The target is the Holliday junction branch migration protein RuvA from Xylanivirga thermophila: MFAYINGVLEEVGEDEIIIDVGGMGYAITVPQSIIDRLPKAGEMIKIYTRLIVREDAMELYGFIDKQQKNLFTKLTTVSGIGPKGAMAILSTLNPDQLALSIVTGDVKMLTKAPGVGKKTAQRIILELKDKIDNELLINENADVQSMDMNGTLSEVVEALSVLGYGRPEIQSALKGIDTEGRDTATLIKMALKNLNNLK

The starting binder is an antibody Fv: VH: EVQLQESGPSLVKPSQTLSLTCSVTGDSITRGTWNWIRKFPGNKLEYMGYIYKSGSTRYNPSLKSRISITRDTSKNQYYLQLNSVTTEDTATYYCARDDAPTGDTYWGQGTTLTVSS VL: DVLMTQTPLSLPVSLGDQASISCRSSQSLLGNFGNIFLEWYLQKPGQSPKLLIYKGSNRASGVPDRFSGSGSGTDFTLKISRVEAEDLGVYYCFQYLGSHHTFGAGTKLELK

This is the structural model for those sequences.
């Protein structure tokens, strides 16, 4: 399993890059957001990767960070969404928009992605919310249940969970944030700022 | 020791294609990154694109529909082609080589191109 | 697109002065491998641009140590500890992270 590839950027295509590692050129399918963030060829880069093996193919998918890779993995677990569908979603919505759309049930936002209709958007919301809820239950939910969970704060916690943060990180990020009068999107951005500052 | 020299026309009419040559001595164009840059009247610099040692190219998105960068490794030359030029393409054109790991850079002297009817 | 805002546009100095030129990008220039994709160039009158600083803070070959580059992901500074006559010209910052590689507008370093 390839977790990431560190190497020299050799080629940049429309949705594919080639990274050279010791004379091996790895062809990696990437979302447009990575293409827009690449330096000149010849620079060292690190791409988080996921290998998808099919009967007649091995395909390597690449992501700018662990959060994007985690979202790709979660999306491919949804019935009717394969790797190409997940890449289309990640190329249309940034991680924050995607997480927010799932936790608030924003079907309209999800349907902006090519190939995602209303039925598919509803399935994404349902199935990914179920996965998040099950993960919270498995991780001993006493601290989560003891939090003051109005609808907005619950949505913030769920969105940070979608992005791959654990319960201690989420609790730390929310410490000292005044939630009164602020919407979910604003609170998510504030919490992410706290998480980036702790790193 | 690496030397680059631009050559091509000094005057091109609107709607025509600009073609410039960069001749390289002192190193092979199969090494490093080979760039085109232009300077407009008023000292504004614009990065146009590169061809890498592998032959891979990347272009400034604002020029993508009109630009092509190619090479001839047997002549040790690389080329700029810019289609459908307008008076806004009047500039001094530079070819330049860099090697990102080492910070070495080499620039041609520049060639001034005027687009006028 | 990454916007590069360079200040000041004109910097009059006396020989021997310190000089400081600022460059700000609209997006971080820190790559995920830790490299900073920012360069500084000097173009003297009648000459081609010359690289001074690469990867944010490294002096290019042959560049005197009176030149220093510093900065973080969006804010960058070029400093000249004591300006000499050969330092006069137009200074440009340049970023090459993303699909649109861009120069700053330039800072003309000139005698008072």
């Amino acid at each position: 399993m390839f977790a990431y590839i560190n190497g020299v950027l050799e080629e940049v295509g429309e949705d594919e890059i080639i990274i050279d590692v010791g004379g091996m050129g790895y062809a990696i399918t990437v979302p447009q957001s990575i293409i827009d963030r690449l330096p000149k060829a010849g620079e060292m880069i690190k791409i988080y990767t996921r290998l998808i093996v099919r009967e007649d193919a091995m395909e390597l998918y690449g992501f700018i960070d662990k959060q994007q890779k985690n979202l790709f993995t979660k999306l491919t677990t949804v019935s009717g969404i394969g790797p190409k569908g997940a890449m289309a979603i990640l190329s249309t919505l940034n991680p924050d928009q995607l997480a927010l759309s799932i936790v608030t049930g924003d079907v309209k936002m999800l349907t902006k992605a090519p190939g995602v209709g209303k039925k598919t958007a509803q399935r994404i919301i349902l199935e990914l919310k179920d996965k998040i809820d099950n993960e919270l239950l498995i991780n001993e939910n006493a601290d989560v249940q003891s939090m003051d969970m109005n609808g907005t704060l619950s949505e913030v916690v769920e969105a940070l969970s979608v992005l791959g943060y654990g319960r201690p990180e989420i609790q730390s990020a929310l410490k000292g944030i005044d939630t009164e009068g602020r919407d979910t999107a604003t609170l998510i951005k504030m919490a992410l700022k706290n998480l980036n500052n702790l790193k | 020791e690496v030397q680059l020299q631009e050559s091509g026309p000094s005057l091109v009419k609107p709607s025509q294609t600009l073609s410039l040559t960069c001749s390289v001595t002192g190193d092979s164009i199969t090494r490093g990154t080979w760039n085109w840059i232009r300077k407009f009247p008023g000292n504004k610099l614009e990065y146009m694109g590169y061809i890498y040692k592998s032959g891979s190219t990347r272009y400034n998105p604002s020029l993508k529909s009109r630009i092509s960068i190619t090479r001839d490794t047997s002549k040790n030359q690389y080329y700029l082609q810019l289609n459908s030029v307008t008076t806004e393409d009047t500039a001094t054109y530079y070819c330049a080589r860099d090697d990102a790991p080492t910070g070495d850079t080499y620039w041609g002297q520049g060639t001034t191109l005027t687009v006028s009817s | 697109d990454v916007l590069m805002t360079q200040t000041p546009l004109s910097l009059p100095v006396s020989l021997g002065d310190q000089a400081s030129i600022s460059c700000r990008s609209s997006q971080s220039l820190l790559g995920n491998f830790g490299n900073i994709f920012l360069e500084w160039y000097l173009q003297k009158p009648g000459q081609s641009p010359k690289l001074l600083i690469y990867k944010g803070s490294n002096r290019a070959s042959g560049v005197p140590d009176r030149f220093s580059g510093s900065g973080s992901g969006t804010d960058f500074t070029l400093k000249i500890s004591r300006v000499e006559a050969e330092d006069l010209g137009v200074y440009y910052c340049f970023q090459y992270l993303g699909s649109h590689h861009t120069f700053g507008a330039g800072t003309k370093l000139e005698l008072k």

The site centres on the RuvA loop from Arg37 to Ala41, with the helix before it and the neighbouring strands that carry Glu10, Glu11 and Glu43. At the outset, heavy CDR2 lies over Glu10 to Val12 and Ala41, the light chain reaches Asp36, Arg37 and Glu43, and both chains meet at Lys40. Binder residues are marked heavy or light and numbered sequentially along each chain; unmarked residues are the target's. Every verdict on binding comes from a calculation on a predicted interface, so neither structures nor outcomes are measured. Each round mutates the template, meaning the best design so far.

We begin with light Phe37Asn in CDR1, where the phenyl ring rests against Pro39 and Glu43. Predicted binding is much stronger, and this becomes the template. The asparagine hydrogen-bonds to the Leu38 backbone, and the Fv settles into a different position. The backbone of light Leu30 now bonds to Arg37, while heavy Asn35 and heavy Tyr50 let go of Lys40. A small amide probably suits this exposed main chain better than a ring, though the repositioning may contribute too.

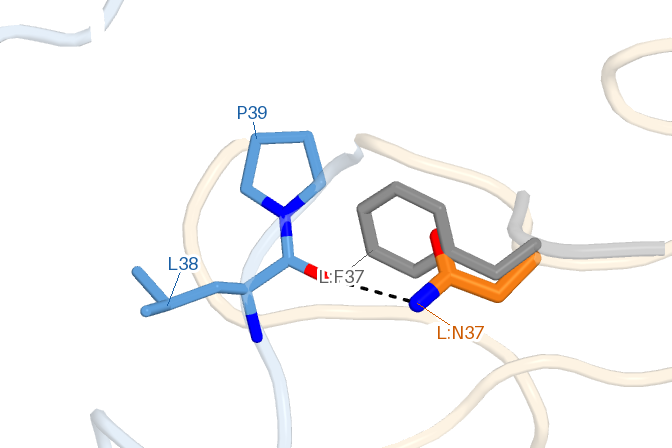
Light Phe37Asn beside Leu38 and Pro39, with the old binder laid onto the new pose, the old side chain gray, the new one orange and target residues blue. Throughout, dashed lines are the polar contacts of just the one model drawn; only those that persist from model to model count as bonds in the text.

Next is light His101Tyr, at a CDR3 position with no steady hold on the target. Predicted binding is essentially unchanged, and the template stays. The tyrosine finds no lasting partner either.

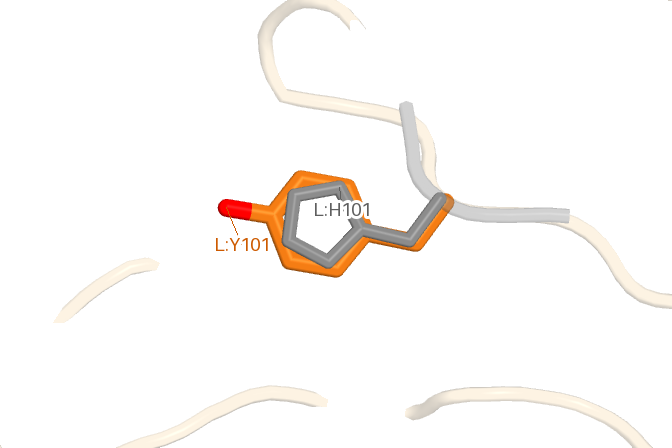
Light His101Tyr, with no target residue near enough to draw.

Light Phe33Trp enlarges a CDR1 ring that, in the current pose, sits among Ile34, Leu38, Pro39, Ile45 and Ile47. The variant is expected to bind about as well, and is not kept. The indole retains most of that packing, gives up Ile47 and hydrogen-bonds to the Lys46 backbone. This hydrophobic patch seems to accept a larger aromatic without rewarding it.

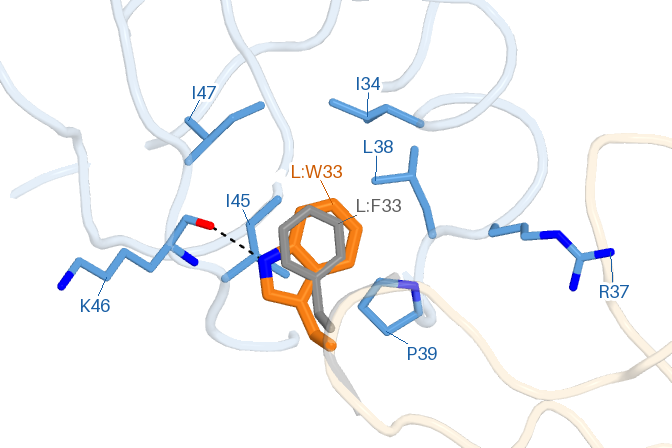
Light Phe33Trp among Ile34, Leu38, Pro39, Ile45, Lys46 and Ile47.

In the same loop, light Gly31Asp puts a side chain on a residue that only grazes Arg37. The result is a much poorer predicted binder and is dropped. The aspartate lies against Pro39, and its neighbours rearrange: despite some new backbone hydrogen bonds, light Gln27 loses Arg37, light Asn32 loses Ser33 and light Phe33 loses Ile34. The loop may need glycine's small size or conformational freedom to seat itself.

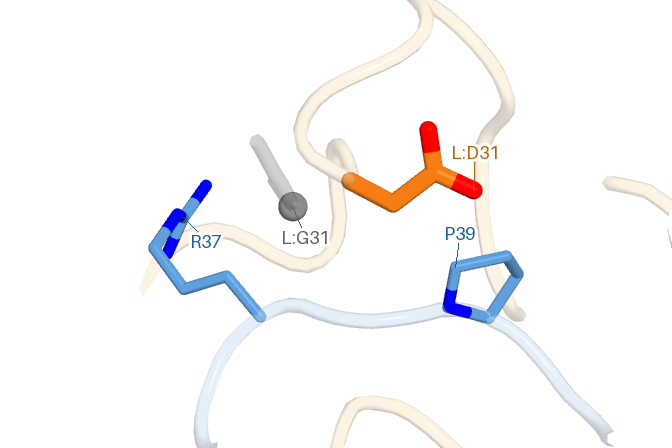
Light Gly31Asp with Arg37 and Pro39.

Light Leu97Phe changes a CDR3 residue that leans on Arg37. Predicted binding holds level, so the leucine stays. The ring leans on the same arginine, and new heavy-chain contacts with Glu10 and Gly42 may be offset by the lost bond from light Gln27 to Arg37.

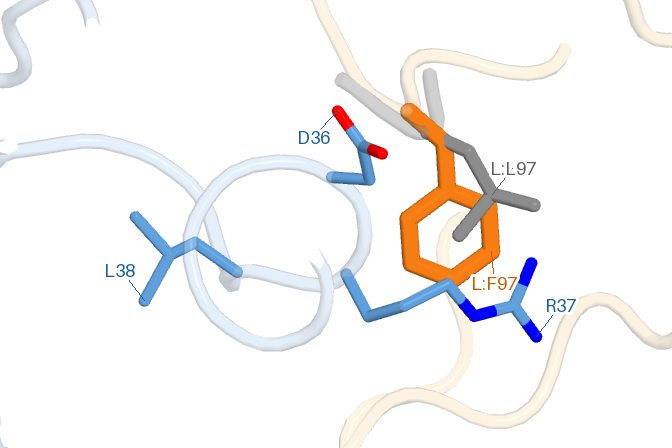
Light Leu97Phe near Asp36, Arg37 and Leu38.

Heavy Thr57Ile alters a CDR2 residue that makes no consistent target contact. This is neither a better nor a poorer predicted binder, and the template is retained. The isoleucine likewise stays out of the interface.

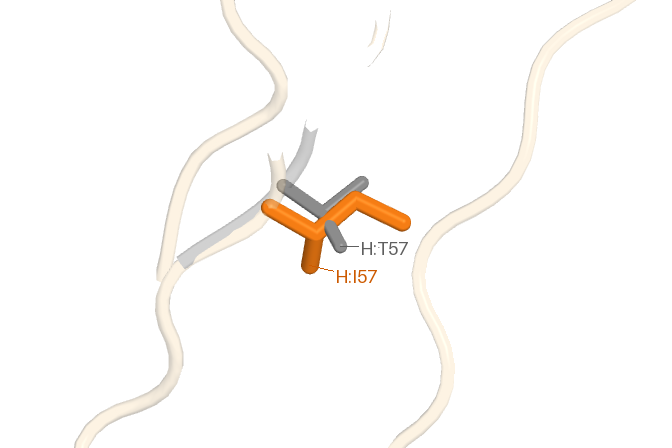
Heavy Thr57Ile, with no target residue within drawing distance.

Light Phe33Leu puts an aliphatic side chain in place of the ring nestled against Ile34, Leu38, Pro39, Ile45 and Ile47. It is expected to be a far weaker binder and is discarded. The variant cannot be placed reliably on the target, so there are no new contacts to interpret. My inference is that hydrophobicity alone is insufficient here, and that the broad face of a ring matters.

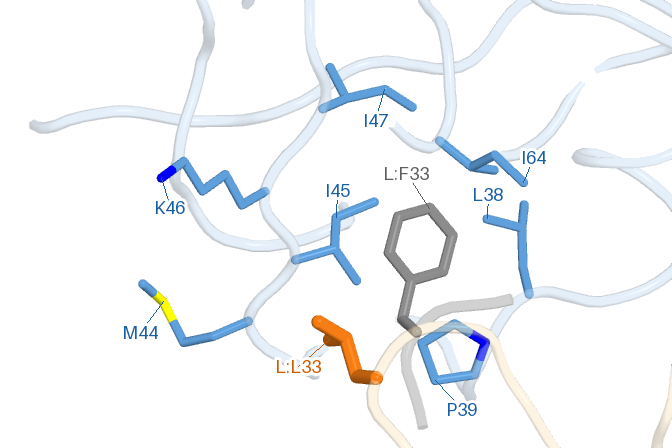
Light Phe33Leu laid onto the earlier design's pose, near Leu38, Pro39, Ile45, Ile47 and Ile64.

The following round brings light Ser28Tyr, where the serine bonds to Arg37 through its backbone. Predicted binding hardly moves, and the mutation is left behind. The backbone bond survives, and the ring reaches Tyr165 and Glu169, while light Gln27 loses its bond to Arg37. The extra surface apparently brings no net benefit.

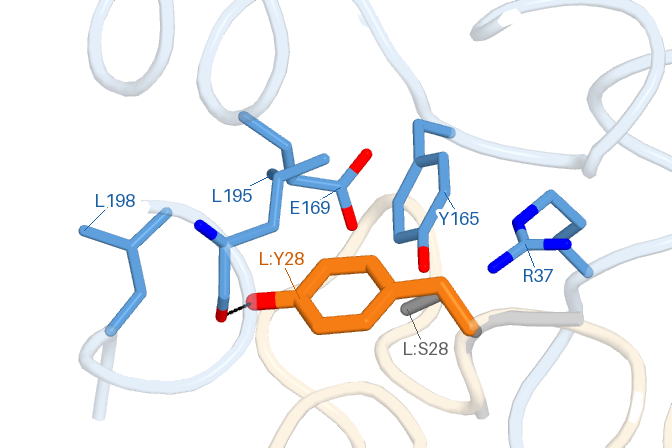
Light Ser28Tyr with Arg37, Tyr165 and Glu169, the old binder laid onto the new pose.

Heavy Tyr52Arg replaces a CDR2 ring lying against Glu10 and Ala41. This gives a better predicted binder, which becomes the template and carries light Asn37 with it. Arginine keeps both contacts and adds a salt bridge to Glu10. Alongside, heavy Lys53 meets Glu10 and pairs with Asp20, and heavy Ser54 trades contact with Glu11 for a backbone bond to Glu10. The likely gain is charge complementarity with this acidic patch, with the packing preserved by arginine's long stem.

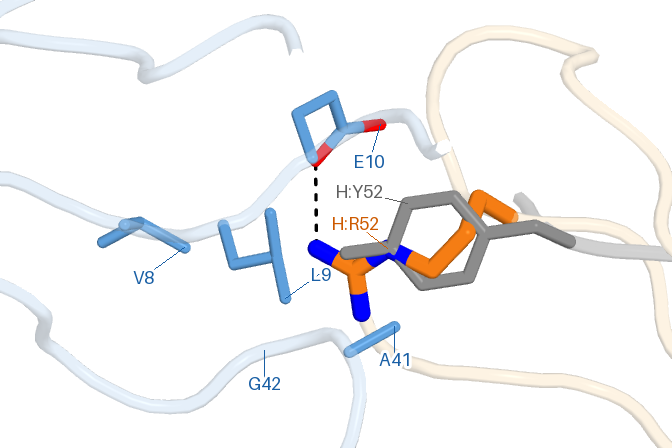
Heavy Tyr52Arg beside Val8, Leu9, Glu10, Ala41 and Gly42.

Heavy Asp98His changes a CDR3 residue that formed a salt bridge with Lys40 at the start but now only brushes it. Predicted binding is much weaker, so the aspartate remains. Histidine also makes only glancing contact, but the Fv moves, separating heavy Lys53 from Asp20 and heavy Ala100 from Glu43. The local contacts do not explain so large a loss; the aspartate may support the loop's shape or offer a useful negative charge near Lys40.

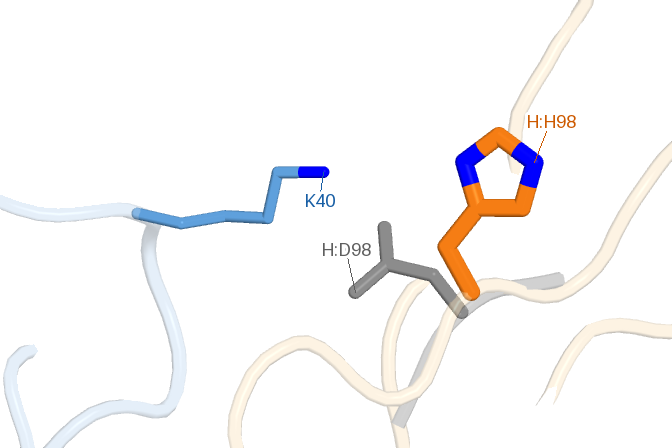
Heavy Asp98His with Lys40.

Light Phe33Tyr adds a hydroxyl to the ring on the hydrophobic patch around Pro39 and Ile45. The variant is a comparable predicted binder and does not displace the template. Tyrosine keeps those two contacts, exchanges the others for Lys46 and Ile64, and bonds to the Lys46 backbone, while light Asn35 loses its bond to Leu38. As with tryptophan, having an aromatic ring seems to be what counts.

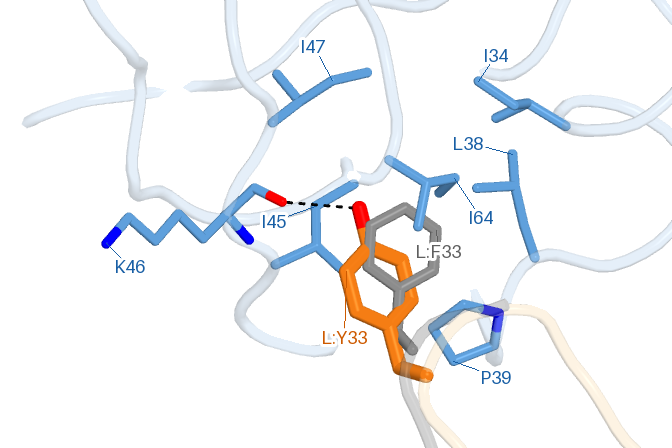
Light Phe33Tyr among Pro39, Ile45, Lys46 and Ile64.

Light Asn35Arg replaces a CDR1 amide that bonds to the Leu38 backbone and touches Pro39. Here we get a far poorer predicted binder, which is set aside. The arginine still touches Pro39, and gains a salt bridge to Glu43 and a bond to the Met44 backbone. But the Leu38 bond is gone, light Phe33 comes away from Ile34 and Leu38, and heavy Lys53 loses Asp20. The long side chain probably reaches its new partners at the cost of the loop's fit.

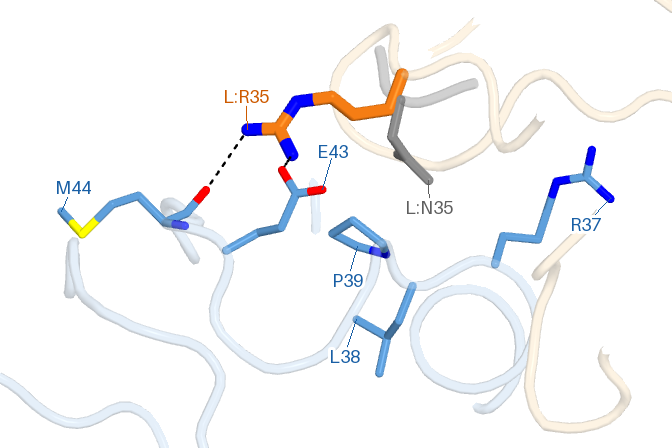
Light Asn35Arg with Leu38, Pro39, Glu43 and Met44.

Light Phe33Asp swaps the ring contacting Ile34, Leu38, Pro39, Ile45 and Ile47 for a carboxylate. Predicted binding is weaker, and the template stands. The aspartate loses that packing and sits near the like-charged Glu43, while light Asn35 releases Leu38 and Pro39. Loss of the ring is again the likely cause, perhaps with some repulsion. New backbone bonds from light Asn32 may cushion the loss, but why leucine costs more remains unclear.

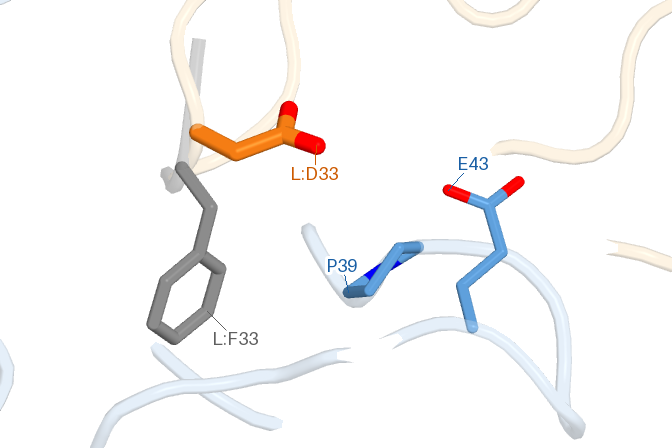
Light Phe33Asp near Pro39 and Glu43, the old binder laid onto the new pose.

Light Leu30Met concerns a residue that holds Arg37 through its backbone. The variant is expected to bind much as before and is not adopted. Methionine makes the same bond, which presumably depends little on the side chain.

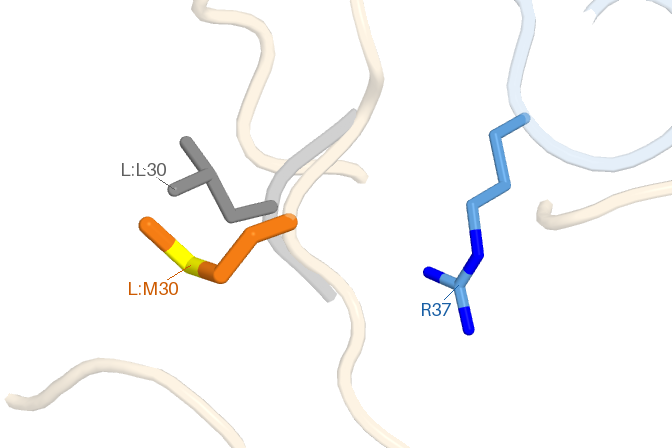
Light Leu30Met beside Arg37.

Heavy Arg52Trp puts an indole where arginine touches Ala41 and forms its salt bridge with Glu10. This is expected to be a weaker binder, so arginine is kept. Tryptophan covers Glu10, Glu11 and Ala41 but cannot supply the charge. Heavy Lys53 switches its salt bridge from Asp20 to Glu10, and heavy Ser54 loses its backbone bond. Together with the original tyrosine, this suggests that positive charge is worth more here than aromatic surface.

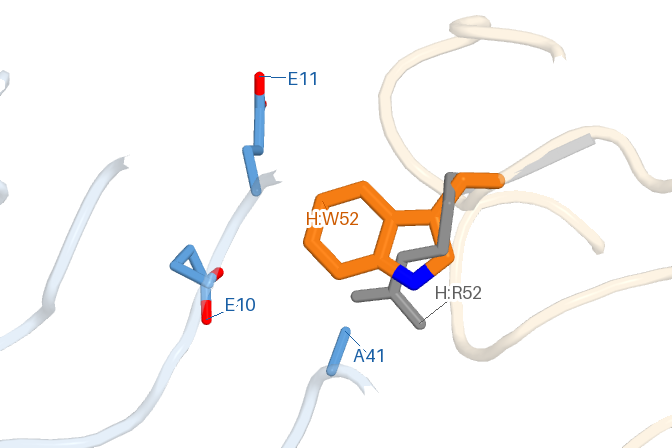
Heavy Arg52Trp with Glu10, Glu11 and Ala41, the old binder laid onto the new pose.

The best design overall combines light Phe37Asn with heavy Tyr52Arg, has a confidently modelled interface, and is a far better predicted binder than the start: VH: EVQLQESGPSLVKPSQTLSLTCSVTGDSITRGTWNWIRKFPGNKLEYMGYIRKSGSTRYNPSLKSRISITRDTSKNQYYLQLNSVTTEDTATYYCARDDAPTGDTYWGQGTTLTVSS VL: DVLMTQTPLSLPVSLGDQASISCRSSQSLLGNFGNINLEWYLQKPGQSPKLLIYKGSNRASGVPDRFSGSGSGTDFTLKISRVEAEDLGVYYCFQYLGSHHTFGAGTKLELK

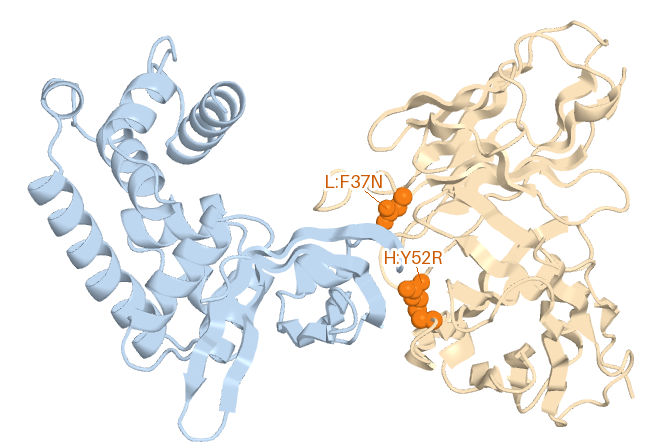
The whole final complex, with the target pale blue, the binder pale orange, and light Asn37 and heavy Arg52 as orange spheres.

What the predictions favor is a light CDR1 fitted closely to the target's Arg37 to Pro39 stretch. That means short amides at light 35 and 37 to bond with the Leu38 backbone, glycine at light 31, and an aromatic at light 33 for the hydrophobic patch, where Phe, Tyr and Trp serve about equally. They also favor complementary charges: heavy Arg52 and heavy Lys53 facing Glu10 and Asp20, and heavy Asp98 retained near Lys40. Light Glu39 and light Lys55 pair with Lys40 and Glu43 in the model, though neither is tested by mutation. Little is gained by the substitutions at positions that bind through backbone or lie outside the interface. The changes to avoid, on these predictions, are removing the ring at light 33, putting larger, charged side chains at light 31 or 35, placing histidine at heavy 98, and returning to an aromatic at light 37 or heavy 52.